# Reshaping a nanobody's interface with a Rhizobium GAD-like domain-containing protein

The target, a GAD-like domain-containing protein from Rhizobium: MSAIPRRPLQEILDEFGPLKDGSTVSASQAEGYRGKLPDAMVDFWTEHGRGQWRDGLFWICDPEPVMPVVHALFAGDPEFDAARMVPFMRDAFGEVSLWHPKFKLITLKMNLGTVTTTDITTHVIEGVPPSMMIWR

The starting nanobody: QVQLVQSGGGLVQAGGSLRLSCAASVRISDLYIVGWYRQAPGKQRELVADIFFFDITDYADSGKGRFTISRDNAKNTVYLQMNRLKPEDTAVYYCHARLMFGGGDDAWGQGTQVTVSS

Predicted structure:
Amino acid sequence: MSAIPRRPLQEILDEFGPLKDGSTVSASQAEGYRGKLPDAMVDFWTEHGRGQWRDGLFWICDPEPVMPVVHALFAGDPEFDAARMVPFMRDAFGEVSLWHPKFKLITLKMNLGTVTTTDITTHVIEGVPPSMMIWR
Amino acid sequence: QVQLVQSGGGLVQAGGSLRLSCAASVRISDLYIVGWYRQAPGKQRELVADIFFFDITDYADSGKGRFTISRDNAKNTVYLQMNRLKPEDTAVYYCHARLMFGGGDDAWGQGTQVTVSS
């Protein structure tokens, strides 16, 4: 089992500095996501917290406020175990990154109302709420 | 635009090894995702392995335990080490990347043939 890699994490931190406009995450809170998010993200939260870089271009976000909305958007979808999807990042262009233990990285493109997995499967979803455009 | 230039590949007997390389025109740390897909004749392109953002690696079941994805940031290069190759690994292998802050366009390498003879 390896420690958090210094690259690219260190290179991003060297270039952009520490995260801004966010919060610390206790080790207990971060460990509650072990097995639900990649280990590297859990470890990153513990070491660096959450927040943003480049005036909101990219956000490392608290999943809790929007998790019920995300799970509701995928409720009843026969291909996803919607209860196991965890949102954790978003960018200024309306892309939300979610993690699923089986499907791994899932991208929700809020401006298109589509979901893309790494296996190139695209799903159309309805009712993406505007509140996800400002989620931090 | 991200440009990806692949090298490696070729013909190998079953049980053999190959290392594929993919050189990027940008720093690997600028890539949100970088990895490898493959496509055998008559089949859909499928994920082989990728590296996400924080050096998070993901492997398809077909190559897990045999394939290793790695990177060399100084050379802007990503590698796929393929060991204990099987005839069913025969495919064209493609490098794939997406920029972290560039509007989400995907880039693909030119493809390299891997042929595993029995």

Residues are numbered sequentially along each chain, not by an antibody scheme. All structures and changes in binding are predicted, not measured.

The site is largely hydrophobic, with charged residues around it. In the binder's CDR2, Phe52, Phe53 and Phe54 cover target side chains including Leu105, Met89 and Leu9, while Phe101 of CDR3 meets target Phe16, Leu57 and Phe58. In CDR1, Arg27 forms a salt bridge with target Glu15.

Each round makes replacements in the parent, the best binder so far, and is judged against it.

## Round 1: F52W and F101W

Two binder phenylalanines grow into tryptophans: Phe52, which rests on target Leu105, and Phe101, against target Phe16, Leu57 and Phe58. The variant is predicted to bind worse. No reliable pose emerges, so crowding by the larger rings is only a possibility.

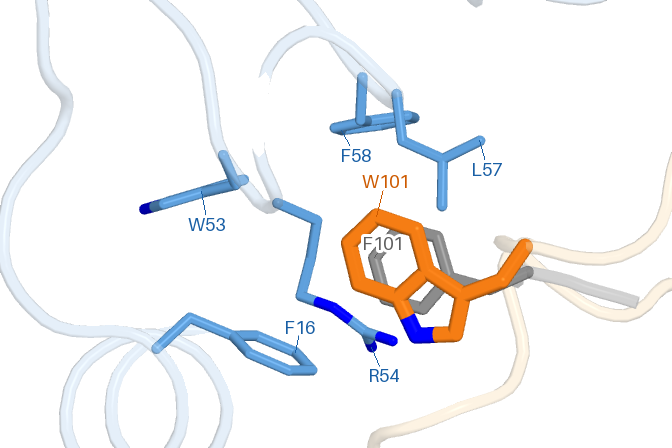
F101W beside target Phe16, Leu57 and Phe58, with the old side chain gray, the new one orange and target residues blue. Only one of the repeated predictions is pictured each time, with dashes for its possible hydrogen bonds; the text counts only contacts that most of the models share.

## Round 2: R98D and F101D

Aspartate replaces both Arg98, which grazes target Thr107, and Phe101, the CDR3 ring on target Phe16, Leu57 and Phe58. The predicted loss is large, and the binder cannot be placed with confidence. Burying a carboxylate among those nonpolar side chains is probably costly.

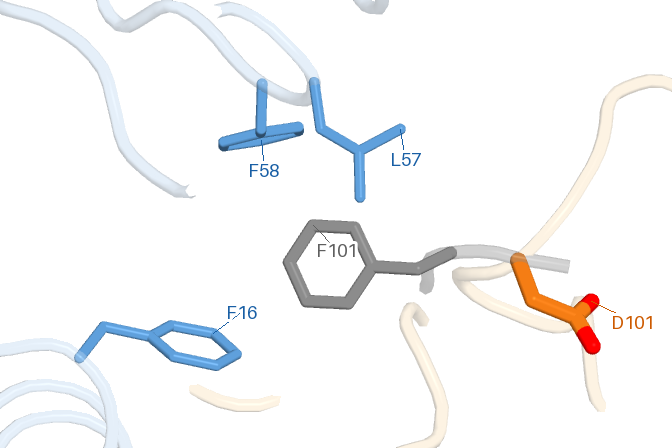
F101D laid onto the parent's pose, with target Phe16, Leu57 and Phe58.

## Round 3: F52M and D55V

In CDR2, Phe52 on target Leu105 becomes methionine, and Asp55, which has no lasting contact, becomes valine. The pair is expected to hurt. The pose is uncertain, but a flexible chain may cover Leu105 less well than a flat ring.

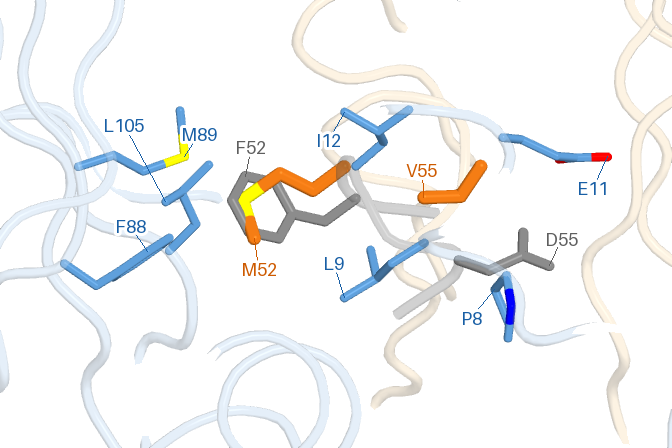
D55V and F52M, with target Pro8, Leu9 and Leu105.

## Round 4: R27H and F54S

Binder Arg27, paired with target Glu15, becomes histidine, while Phe54, on target Leu9, Met41 and Ile60, becomes serine. This is predicted to destabilize the complex greatly, leaving no dependable pose. A salt bridge and a hydrophobic anchor are probably lost together.

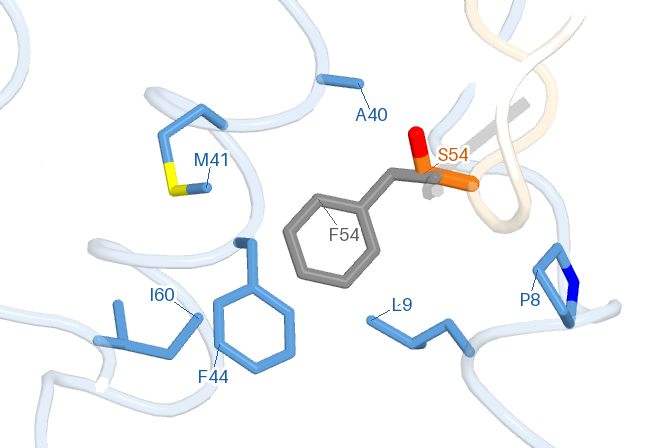
F54S laid onto the parent's pose, with target Leu9, Met41 and Ile60.

## Round 5: I33K and F52Y

Both binder positions face target Leu105, which Ile33 brushes and Phe52 presses against. Adding a charge to one and a hydroxyl to the other gives a predicted loss. The geometry is unresolved, though either group might be hard to bury beside a leucine.

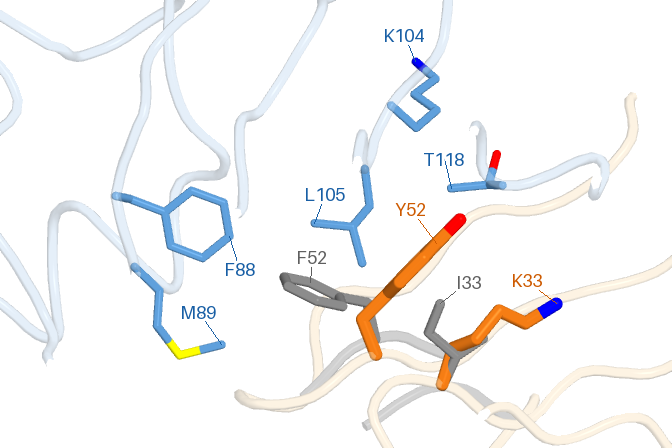
F52Y and I33K, with target Lys104, Leu105 and Thr118.

## Round 6: F52M and F101K

Methionine again replaces Phe52 on target Leu105, and lysine replaces Phe101 on target Phe16, Leu57 and Phe58. Binding is predicted to be far worse, with no trustworthy pose. F52M accompanies a smaller loss in round 3, which suggests that charge at position 101 adds to the damage.

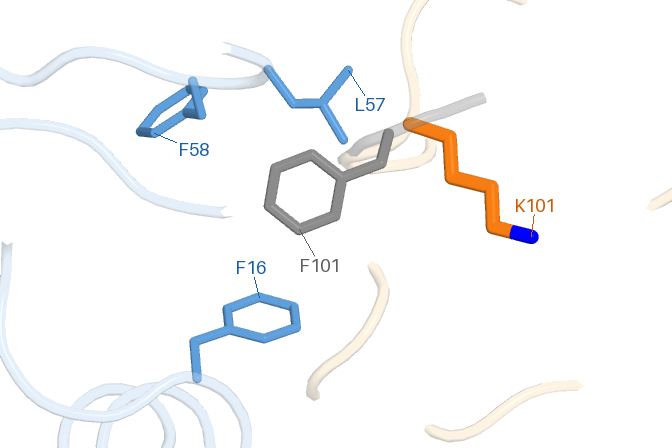
F101K laid onto the parent's pose, with target Phe16, Leu57 and Phe58.

## Round 7: S29D and Y32W

In CDR1, Ser29, just within reach of target Ile12, becomes aspartate. Tyr32, which lies on target Met89 and Leu105 and hydrogen-bonds to Ser97, becomes tryptophan. A large predicted loss follows, without a settled pose. The indole may be too bulky, and target Glu11 may repel the new acid.

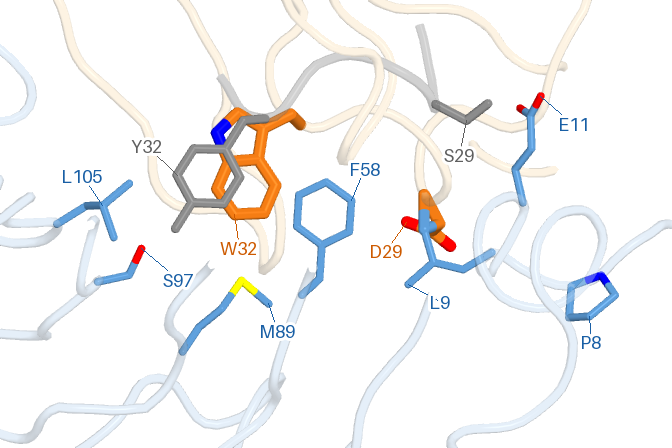
Y32W and S29D, with target Glu11, Met89, Ser97 and Leu105.

## Round 8: F54L and I56R

Leucine replaces Phe54 on target Leu9, Met41 and Ile60, and arginine replaces Ile56 on target Pro38 and Ala40. These are expected to hurt badly. No convincing pose is found, but a smaller anchor and a new charge plausibly suit this nonpolar patch poorly.

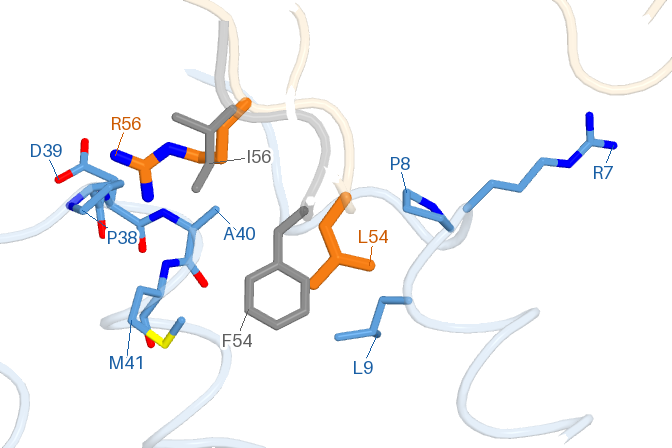
F54L and I56R laid onto the parent's pose, with target Leu9, Pro38, Ala40 and Met41.

## Round 9: F54Q and F101M

Binder Phe54, by target Leu9 and Met41, becomes glutamine, and Phe101, by target Phe16 and Phe58, becomes methionine. The result is a predicted loss, so the starting design remains the parent. The new contacts are uncertain, though flexible chains may be poor substitutes for these rings.

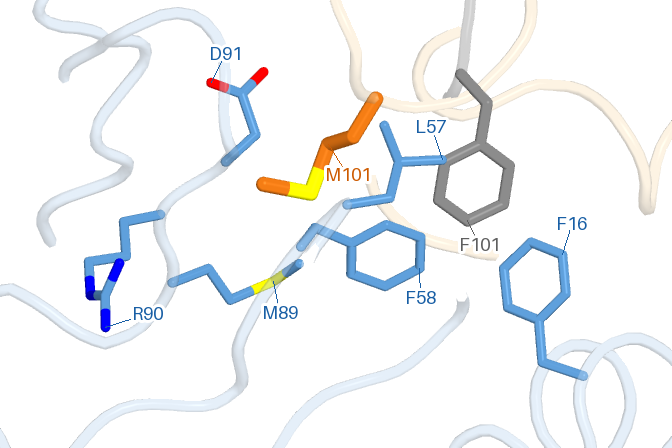
F101M, with target Phe16, Leu57, Phe58 and Met89.

## Round 10: D30T and Y32L

Binder Asp30, close to the like-charged target Glu15, becomes threonine. Tyr32, on target Met89 and Leu105 and hydrogen-bonded to Ser97, becomes leucine. This variant is predicted to bind better and becomes the parent.

Thr30 lies against target Glu15 and Phe16, and Leu32 keeps target Leu105. The pose shifts: binder Ile33 and Phe52 reach target Thr118, and Phe52 also meets target Lys104, while CDR2 gives up some other contacts. Relief of charge repulsion and a more compact residue at 32 may both contribute.

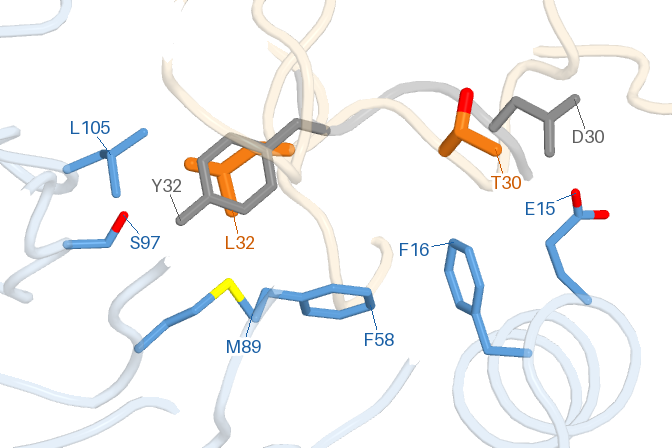
Y32L and D30T, with target Glu15, Phe16, Ser97 and Leu105.

## Round 11: F52W and D58Y

Binder Phe52, now among target Trp99, Lys104, Leu105 and Thr118, becomes tryptophan. Asp58, against target Lys104, becomes tyrosine. The predicted loss is large and the pose unreliable. Tryptophan may overfill the space, while removing the acid may cost an attraction to the lysine.

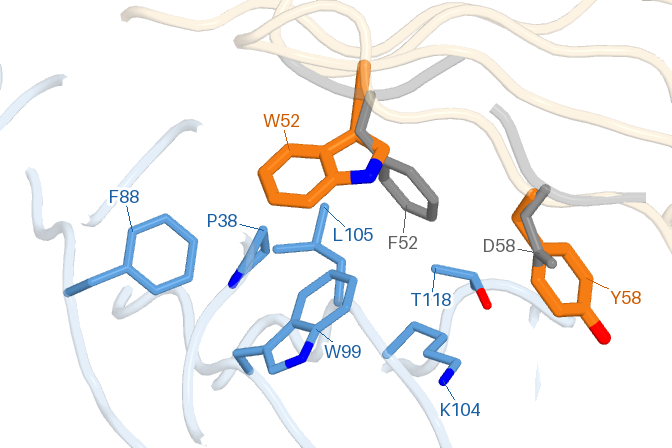
F52W and D58Y, with target Trp99, Lys104, Leu105 and Thr118.

## Round 12: L32F and F54T

Phenylalanine replaces Leu32 on target Leu105, and threonine replaces Phe54 on target Ala40, Met41 and Phe88. The variant is predicted to bind far worse and has no clear placement. Position 32 may now be too large and position 54 too small.

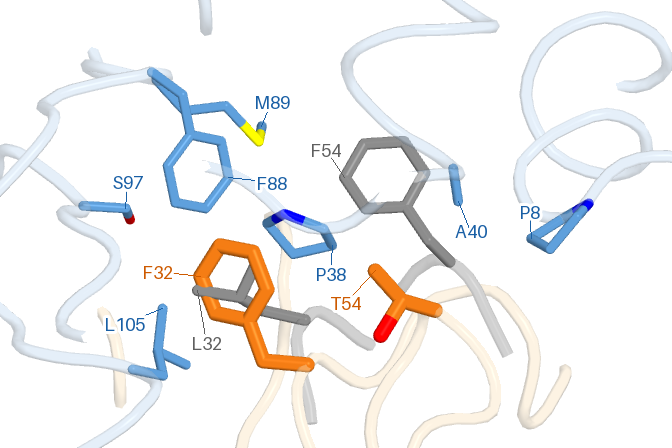
F54T and L32F, with target Ala40, Phe88 and Leu105.

## Round 13: I33H and F53V

Binder Ile33, on target Leu105 and Thr118, becomes histidine, and Phe53, on target Ile12 and Met89, becomes valine. Together they are predicted to stabilize the complex, and both are carried forward.

His33 keeps target Thr118, Val53 meets target Leu9, and binder His96 gains target Ile120. Binder Asp58 and Met100 lose target Lys104 and Phe58, respectively. Histidine may suit the polar threonine, and valine may let CDR2 settle, but their effects cannot be separated.

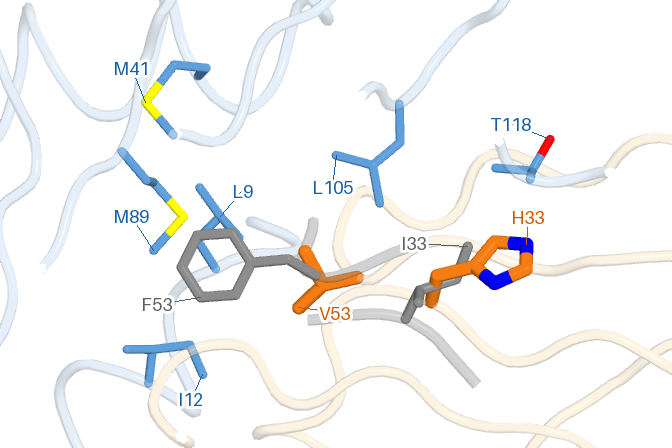
F53V and I33H, with target Leu9, Ile12, Met89 and Thr118.

## Round 14: S29T and F54W

Threonine replaces Ser29 beside target Glu11. Tryptophan replaces Phe54, now surrounded by target Leu9, Pro38, Ala40, Met41, Phe88 and Trp99. The pair is expected to hurt.

Thr29 keeps its contact, but Trp54 loses target Leu9 and Met41, and binder Asp55 and Ile56 leave target Pro8 and Trp99. The larger ring probably fits less well and displaces its loop.

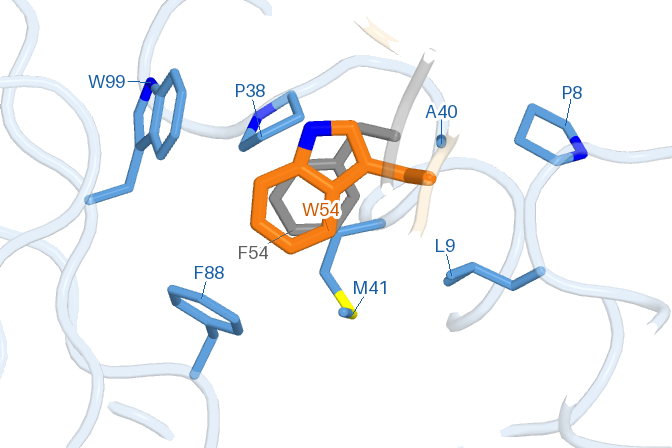
F54W, with target Leu9, Pro38, Met41, Phe88 and Trp99.

## Round 15: L32Y and V53F

The original aromatics return in place of Leu32, on target Phe88 and Leu105, and Val53, on target Leu9. This brings a predicted loss.

Both rings meet target Met89, and Phe53 also touches target Phe88. Binder Ile56 loses target Trp99, and Gly104 loses a backbone hydrogen bond to target Lys109. The extra bulk may hold neighboring parts of the binder away.

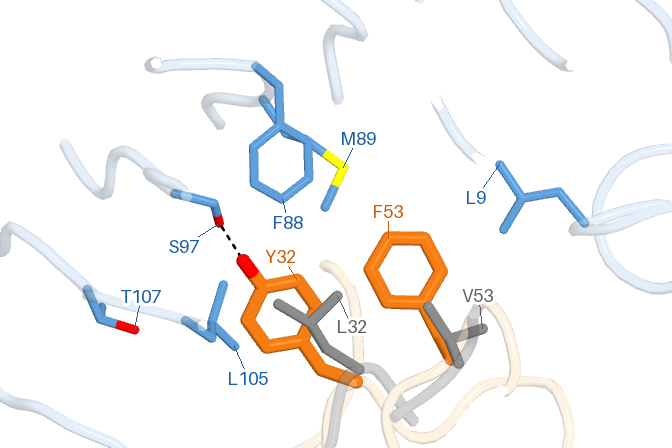
L32Y and V53F, with target Leu9, Phe88, Met89 and Leu105.

## Round 16: H33F and D55G

Binder His33, on target Thr118, becomes phenylalanine, and Asp55, on target Pro8, becomes glycine. The replacements are predicted to destabilize the complex.

Phe33 adds target Leu105, and other contacts appear, including a salt bridge from binder Arg71 to target Glu11. However, Gly55 has no steady partner, and binder Tyr37 and His96 lose target Ile120. This mixed exchange does not clearly explain the result.

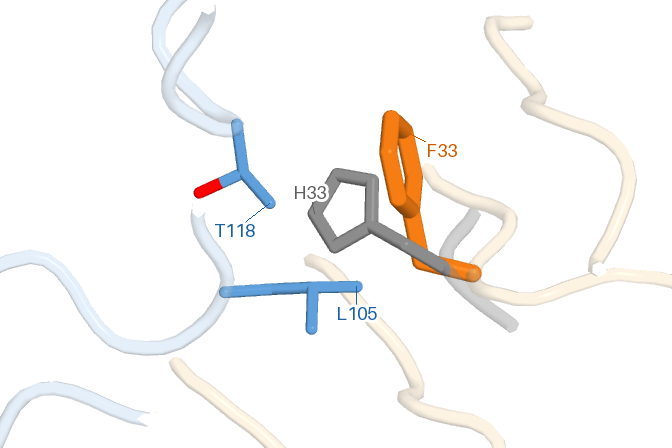
H33F, with target Leu105 and Thr118.

## Round 17: F101Y and G104Q

In CDR3, tyrosine replaces Phe101, now on target Ile12, Phe16, Trp53, Phe58 and Met89. Glutamine replaces Gly104, whose backbone hydrogen-bonds to target Glu95 and Lys109. The outcome is a predicted gain, making this the parent.

Tyr101 lies against target Phe16, Leu57, Phe58 and Asp91, and binder Met100 regains target Phe58. Gln104 makes no lasting contact. Tyrosine may preserve aromatic packing while offering a polar tip toward Asp91, although neither replacement is tested alone.

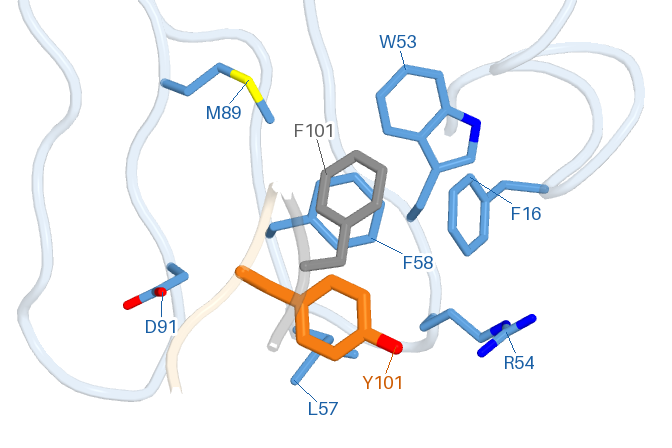
F101Y, with target Phe16, Leu57, Phe58 and Asp91.

## Round 18: H33L and D106Y

Leucine replaces His33 on target Thr118, and tyrosine replaces Asp106, which only skims target Lys109. The variant is predicted to bind worse.

Leu33 trades target Thr118 for Leu105, and Tyr106 scarcely reaches Thr118. Binder Asp58 regains target Lys104 and Arg98 forms a salt bridge with target Glu95, so the contacts offer no simple explanation. As in round 16, a purely hydrophobic residue may serve less well than histidine at 33.

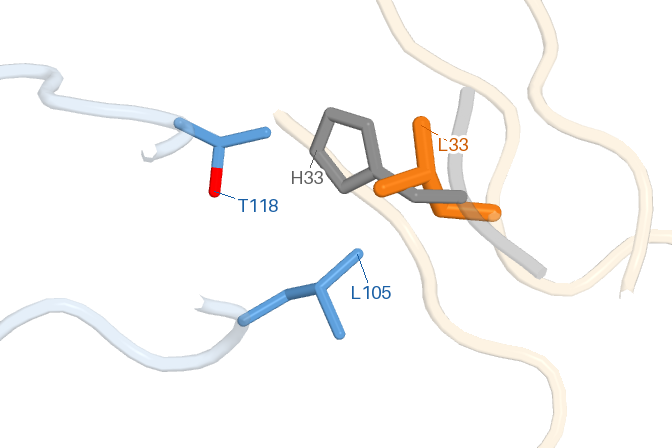
H33L, with target Leu105 and Thr118.

## The design with D30T, Y32L, I33H, F53V, F101Y and G104Q

The best design comes from round 17. It has a confidently modelled interface and is predicted to bind far better than the start.

Its sequence: QVQLVQSGGGLVQAGGSLRLSCAASVRISTLLHVGWYRQAPGKQRELVADIFVFDITDYADSGKGRFTISRDNAKNTVYLQMNRLKPEDTAVYYCHARLMYGGQDDAWGQGTQVTVSS

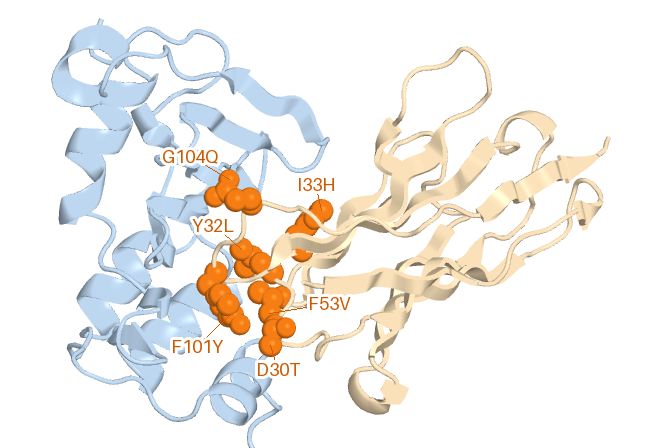
The whole final complex, with the target pale blue, the binder pale orange and side chains that differ from the start as orange spheres.

## What this target wants from a binder

The predictions favor aromatic anchors at binder positions 52, 54 and 101. Phe52 sits among target Trp99, Lys104, Leu105 and Thr118. Phe54 fills the hydrophobic patch around target Leu9, Met41 and Phe88, and Tyr101 covers target Phe16, Leu57 and Phe58 beside Asp91.

Around these anchors, the favored side chains are aliphatic at 32, 53 and 56, with histidine at 33 against target Thr118. Near target Glu15, the predictions favor positive Arg27 and neutral Thr30. The binder's framework also contributes, with Tyr37, Arg45 and Trp108 gathered on target Ile120.

Because the replacements come in pairs, each preference is an inference. The predictions argue against tryptophan at any anchor, giving up phenylalanine at 52 or 54, either charge at 101, and aromatic bulk at 32. They favor side chains matched in size and polarity to their patch over ones that are simply larger or more hydrophobic.